A tryptophan on a helix, its broad indole ring available to a partner, marks this site on a peptidase C39-like domain-containing protein from Bacillus. The binder is a two-helix miniprotein of 63 residues. All structures and binding effects described here come from computation, and none is an experimental finding.

Target sequence: MMPPSESYFLPATHFKQSDWFYCGPASARSVLTFHKSDSGSSFPLPTEELLASLMLTTQQGTNSLNLAWGLNAYKDNYDFADSTYGAITPGSINELVSLVKSKLSDRTNVPIVLTNTDRLERYTYAEKNYRHYIVINGYHGPDKTMQIVDPNHKKDKRGKDLGGSYEEKIDNDGKGVGQAVLSVKGENPTLIY

Starting binder: MSAEDREDDARDERDHRAYMRRVVERLSRGMAGELTKEEMRQTLFDANEYSEAYKARKAARRR

Predicted starting complex, target first:
Amino acid sequence: MMPPSESYFLPATHFKQSDWFYCGPASARSVLTFHKSDSGSSFPLPTEELLASLMLTTQQGTNSLNLAWGLNAYKDNYDFADSTYGAITPGSINELVSLVKSKLSDRTNVPIVLTNTDRLERYTYAEKNYRHYIVINGYHGPDKTMQIVDPNHKKDKRGKDLGGSYEEKIDNDGKGVGQAVLSVKGENPTLIY
Amino acid sequence: MSAEDREDDARDERDHRAYMRRVVERLSRGMAGELTKEEMRQTLFDANEYSEAYKARKAARRR
């Protein structure tokens, strides 16, 4: 028996963040494209600037509870199902995967996670570690990967864009989405779902 | 950028911050059930239009 039934994907448009501290607003904007498309709403997609204002984004970044709040401001305009966005810190990689799969399989929400990027294989040649938001819009059980929409506007040491749409392993030899999320310390929740 | 442009830019940024604070305060009341769905919708619509206009004015001042 193959687990291809555990492959899920929700479309979300990639945006390159317009400022170096806008990974939260840009990630939220990508998530809102799913809700706008899925609901068929004509309500205009917000600018990153408006989202940053709603989420109280500063040069220190965006608080994850404020990120969830900013998304939920659009619940009625984009007809979010019977769900709103909340934020928690998963206690394990398995819990992260379970929560992500639940939201993607039900097509209710597109998760956003706060990461340490030095734990992402995508960032192998990055010049520094970033505390950075990325969107998880897919899960592929057979390969044990997640589909990522990453708003980073910077390049690695070899001139390759760090951001974009890509697949990342969940947990592979100390790296992957799960390791990147679980390595984040602090009081802010790391999963917005 | 001329001295007048710098002064206009600073005033515009102050106005933008003040406006957006009022938007957040109004939406907070709406999330608490104090506004109708239409009032929430209009607030976000107007804020987005304001945000677009603000960006356009900044771009025009930079040539």
């Amino acid at each position: 028996m193959m687990p291809p039934s555990e492959s899920y994907f929700l479309p979300a448009t990639h945006f390159k963040q317009s400022d170096w501290f806008y990974c939260g607003p840009a990630s939220a904007r990508s998530v809102l494209t799913f809700h706008k498309s899925d609901s068929g709403s004509s309500f205009p997609l917000p600018t990153e600037e408006l989202l940053a204002s709603l989420m109280l984004t500063t040069q220190q970044g965006t608080n994850s509870l404020n990120l969830a709040w900013g998304l939920n401001a659009y619940k009625d305009n984009y007809d979010f199902a019977d769900s709103t966005y909340g934020a928690i810190t998963p206690g394990s990689i398995n819990e992260l995967v379970s929560l992500v799969k639940s939201k993607l399989s039900d097509r209710t929400n597109v998760p956003i996670v706060l990461t340490n990027t030095d734990r992402l294989e995508r960032y192998t040649y990055a010049e520094k570690n970033y505390r950075h938001y990325i969107v998880i819009n897919g899960y592929h059980g057979p390969d044990k990967t997640m589909q990522i929409v990453d708003p980073n506007h910077k390049k690695d040491k070899r001139g390759k864009d760090l951001g974009g749409s890509y697949e990342e392993k969940i947990d592979n030899d100390g790296k992957g989405v799960g390791q990147a999320v679980l390595s984040v310390k602090g009081e802010n929740p790391t999963l917005i779902y | 950028m001329s001295a007048e442009d710098r002064e206009d830019d600073a005033r515009d940024e102050r106005d933008h911050r003040a406006y957006m604070r009022r938007v957040v305060e109004r939406l907070s009341r709406g999330m608490a059930g104090e506004l109708t769905k239409e009032e929430m919708r209009q607030t976000l619509f107007d804020a987005n239009e304001y945000s677009e206009a603000y960006k356009a004015r900044k771009a025009a001042r930079r040539r």

The tryptophan is the target's W69. The binder's first helix lays M20, V24, L27 and M31 across the target's L50, L54 and W69. Its second helix covers the target's F43 and Y74 and follows the loop from P44 to T47. Each candidate carries several swaps in the binder and is compared with the current lead, initially the starting design.

Binding after M31Q, K37M and N48D is predicted to be much weaker. No reliable pose emerges, so only the old contacts offer clues. M31 lay against the target's W69, K37 touched its D76, and N48 hydrogen-bonded to its backbone at L45 and T47. Aspartate lacks asparagine's donor group, one possible cause.

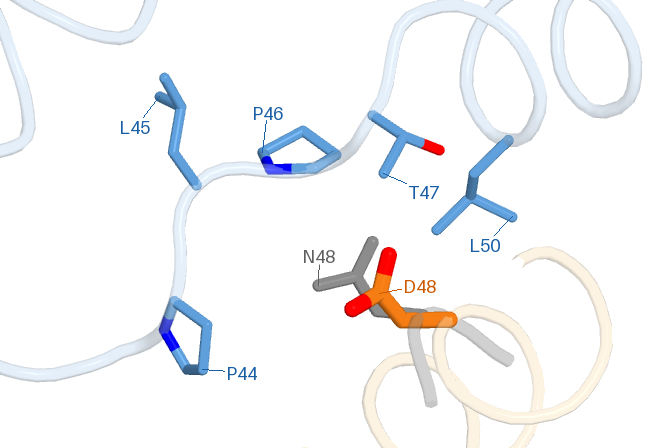
N48D beside target P44, L45, P46, T47 and L50, with the old side chain gray, the new one orange and the target's residues blue. These views use one predicted model apiece and draw its polar contacts as dashes; only those that persist from model to model count as bonds in the text.

Relative to the current lead, D15E, H16Y and K55E seem to favor complex formation in the model. Position 15 stays clear of the target. Y16 hydrogen-bonds to the backbone of the target's E49, which histidine only grazed. E55, replacing an unengaged lysine, rests against the target's T47 and E49 and also bonds to the E49 backbone, while binder K58 gains a salt bridge to E49. This network plausibly explains the gain, and all three swaps enter the lead.

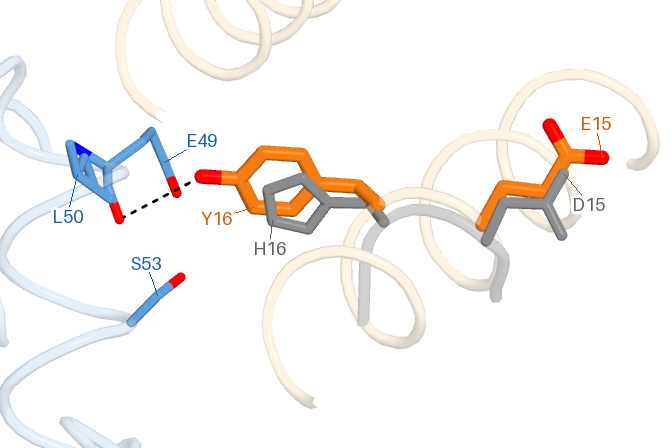
H16Y and D15E with target E49, L50 and S53.

Following M31R, E55K and A56E, the modelled complex is less stable. R31 bonds to the backbone of the target's W69 but gives up methionine's contact with A73. Position 56 remains unengaged. Restoring lysine at 55 removes that position's backbone bond, and the K58 bridge disappears too, so the loss may reflect the undoing of the network around the target's E49.

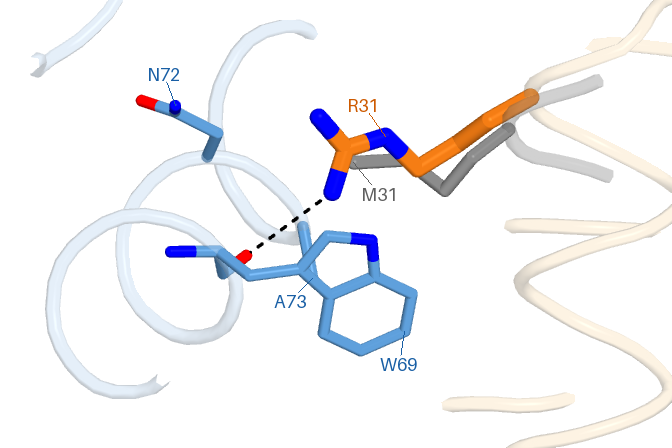
M31R with target W69, N72 and A73.

Y16H, M20W and E52R are predicted to leave the binder holding the target about as tightly. H16 still hydrogen-bonds to the target's E49. W20 keeps methionine's contact with L50 and adds a bond to S53, while R52 largely withdraws from T47. Gains and losses elsewhere may cancel, and the lead stands.

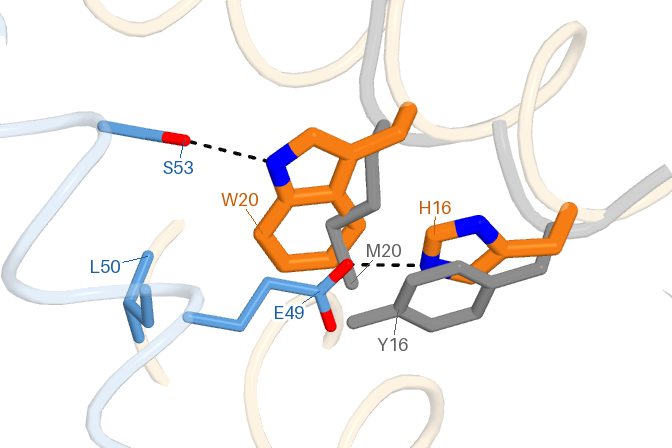
M20W and Y16H with target E49, L50 and S53, the old binder laid onto the new pose.

If the lead is edited by M20W, R41Y and L44M, it is expected to bind far less strongly. The model finds no dependable arrangement. Since W20 was just tolerated, suspicion falls on the other swaps, or on the combination. R41 and L44 both met the target's F43, and L44 also reached Y74.

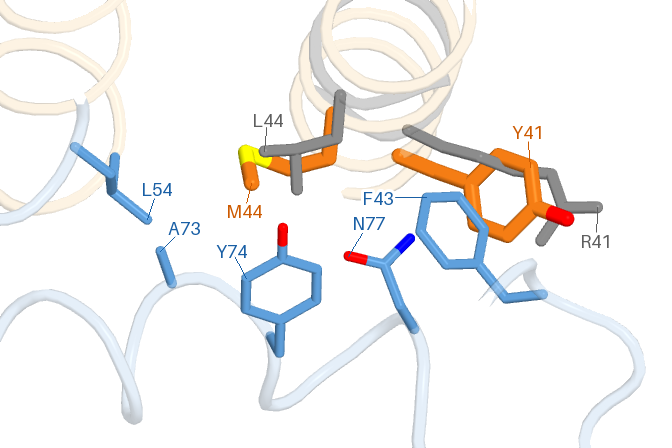
L44M and R41Y with target F43, L54, A73, Y74 and N77.

Benchmarked against the current lead, the V24L, L44Q and R62K variant ranks about equally for predicted binding. L24 reaches beyond the target's L54 to L56 and W69. Q44 retains F43 and trades Y74 for hydrogen bonds to N77 and the A73 backbone, which may compensate for the lost nonpolar contact. Position 62 stays peripheral. None of these swaps is kept.

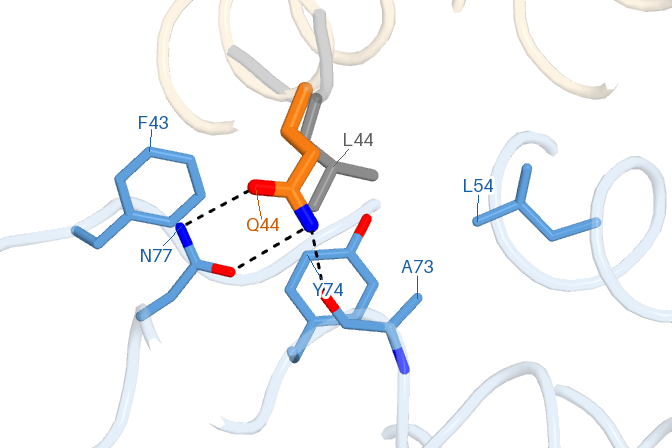
L44Q with target F43, L54, A73, Y74 and N77.

Binding after R41Q, A47G and E55D is computed to be far weaker. Q41 leaves the target's F43 for a bond to N77. G47 nearly loses L50, and glycine also tends to loosen helices. D55, a methylene shorter than glutamate, misses the backbone bond and puts its negative charge near the target's E49, probably to its cost.

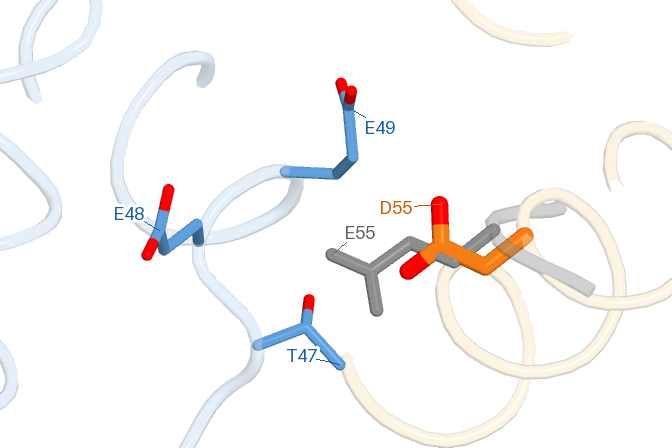
E55D with target T47, E48 and E49.

M20S, R41S and E52H appear to leave predicted complex formation roughly unaffected. S20 gives up the target's L50 but hydrogen-bonds to S53, and H52 still touches T47. S41 exchanges F43 for N77, as Q41 did, suggesting that this exchange does not explain the preceding loss. The lead is unchanged.

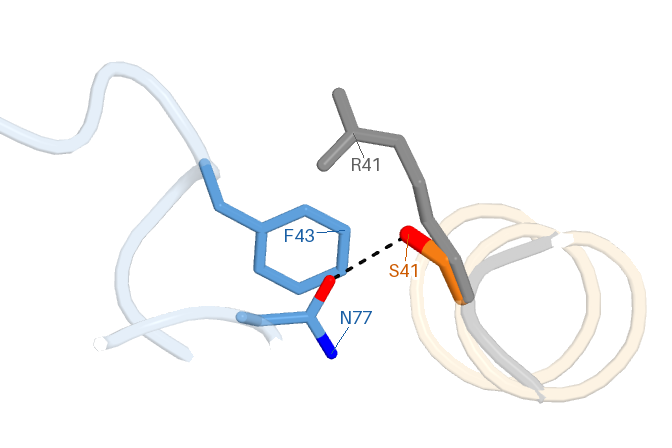
R41S with target F43 and N77.

Following E4Q, L27V and Y50V, the complex is predicted to be more stable. Binder positions 4 and 50 make no lasting target contact before or after. V27 touches the target's L54 as well as W69, and its neighbor S28 now meets W69. The smaller side chain may let the helix settle closer, although indirect effects of the other swaps cannot be excluded. This candidate becomes the lead.

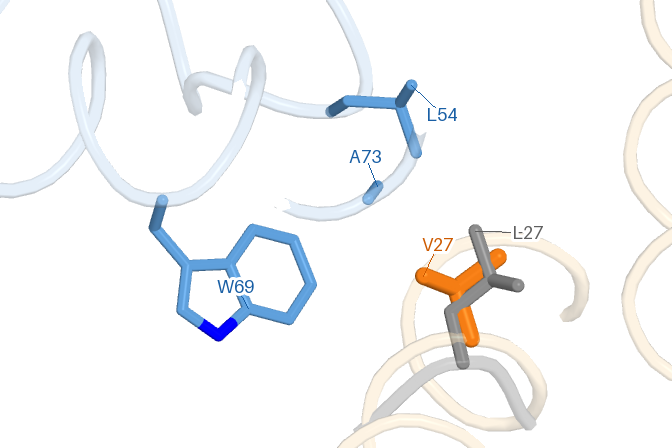
L27V with target L54, W69 and A73.

Y16R, M20H and S51F probably leave the binder attached much less tightly, according to the model. R16 forms a salt bridge with the target's E49, but binder R17 loses the one it has in the lead. H20 no longer reaches L50. F51 forfeits serine's hydrogen bond to T47 and spreads across E49, L50 and S53, perhaps wedging the partners apart.

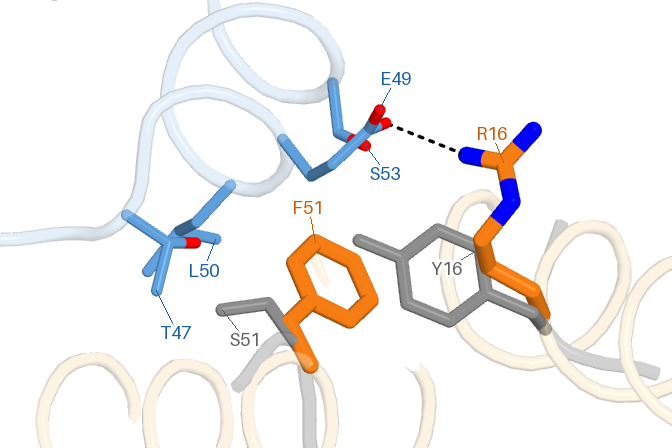
S51F and Y16R with target T47, E49, L50 and S53.

With L44I, N48F and E55M, the binder is expected to bind much more weakly. I44 preserves leucine's contacts. F48 touches only the target's P44 and cannot replace asparagine's bonds to the loop backbone, while M55 likewise loses the bond to E49. Nonpolar surface seems a poor substitute for these polar anchors.

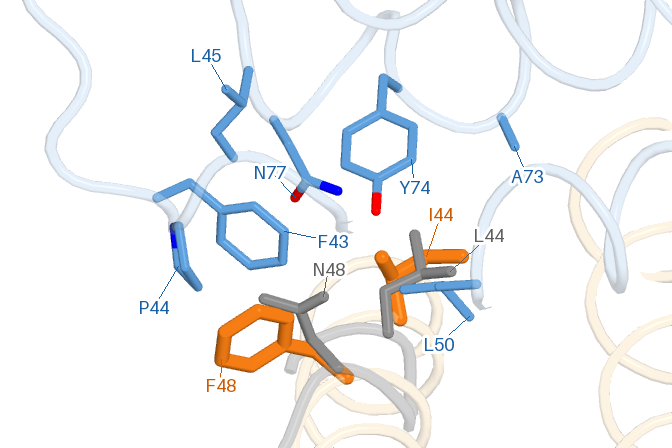
L44I and N48F with target F43, P44, L45, L50, A73, Y74 and N77.

Against the current lead, the F45Y, S51L and E55Y variant ranks far lower for predicted binding. Y45 keeps the target's F43 and P44. L51 and Y55 stay in contact but surrender the hydrogen bonds to T47 and E49. Binder R17 and M20 also disengage, as though the added bulk displaced the first helix.

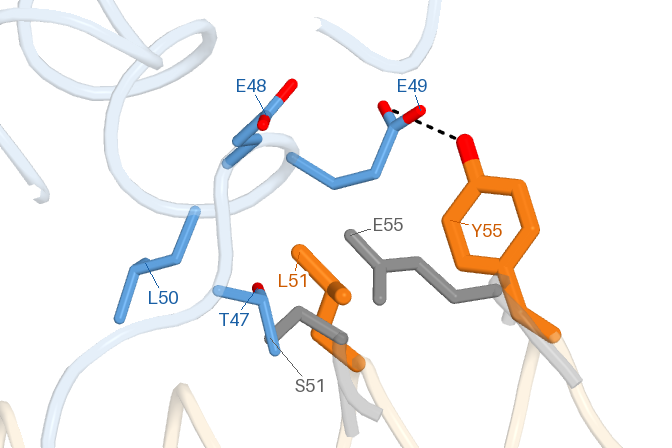
S51L and E55Y with target T47, E48, E49 and L50.

Binding after M31Y, F45L and A47I is predicted to be far weaker, and no trustworthy pose remains to explain it. Larger side chains at 31 and 47 may crowd the target's W69 and L50, while leucine removes the ring that lay against F43 and P44.

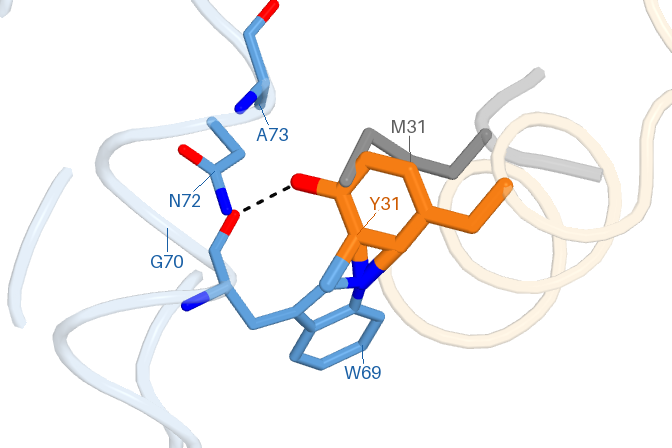
M31Y with target W69, G70, N72 and A73.

In the model, R17N, A47M and E52F seem to disfavor complex formation strongly. N17 abandons the salt bridge to the target's E49. M47 and F52 still meet L50 and T47, but binder M20, V27 and S28 lose contacts, suggesting that extra bulk disturbs the fit.

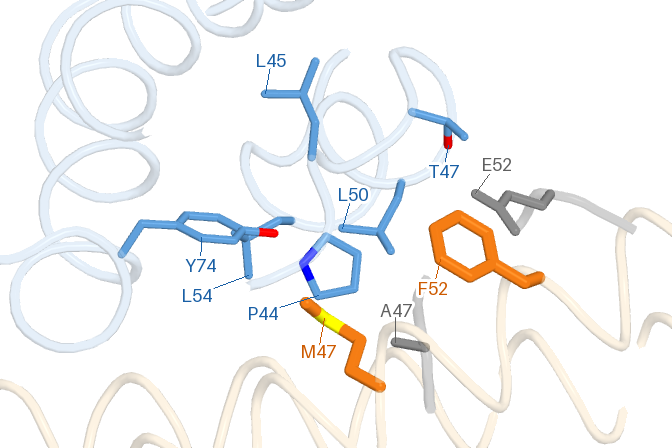
A47M and E52F with target P44, L45, T47, L50, L54 and Y74.

Following S28F, M31V and S51M, the computed complex is much less stable. F28 stays on the target's W69, and V31 loses N72. M51 lacks the bond to T47, and binder R17 and M20 disengage just as they did with L51, which points toward crowding at position 51.

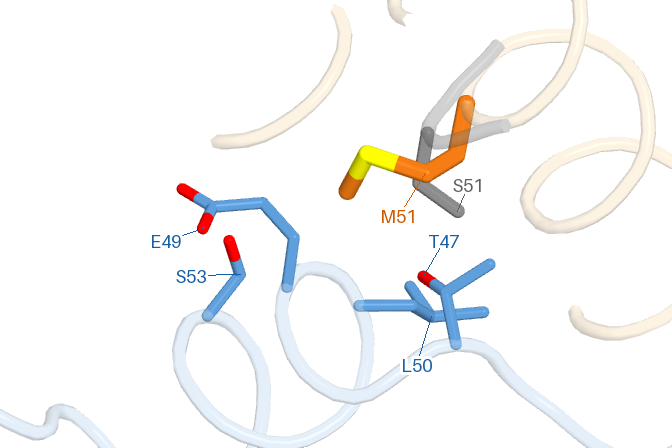
S51M with target T47, E49, L50 and S53.

The best design overall carries E4Q, D15E, H16Y, L27V, Y50V and K55E. It is predicted to bind better than the start, with a confidently modelled interface.

Final binder: MSAQDREDDARDEREYRAYMRRVVERVSRGMAGELTKEEMRQTLFDANEVSEAYEARKAARRR

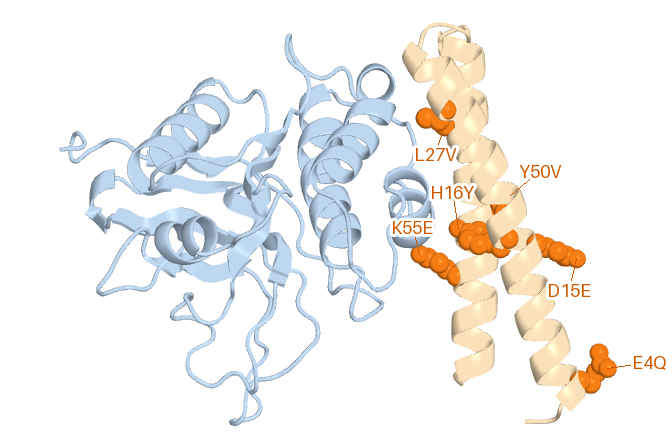
The final complex, with the target pale blue, the binder pale orange and the side chains that differ from the start as orange spheres.

For this target, the predictions favor polar anchors beside closely fitted nonpolar contacts. On the binder, N48 bonds to the target's loop backbone, small S51 to T47, and E55 to the backbone of E49, whose charge is met by R17 and K58. Alanine at 47 suits the target's L50, V27 and M31 suit the surface around W69, and L44 and F45 cover F43. Positions 20, 24, 41, 44 and 52 accept some substitutions, including polar ones at all but 24, where only leucine was tried. Because swaps always came in groups, individual preferences remain inferences. The changes to avoid appear to be bulk at 47 or 51, loss of methionine at 31, and replacements that break the hydrogen bonds at 48 or 55.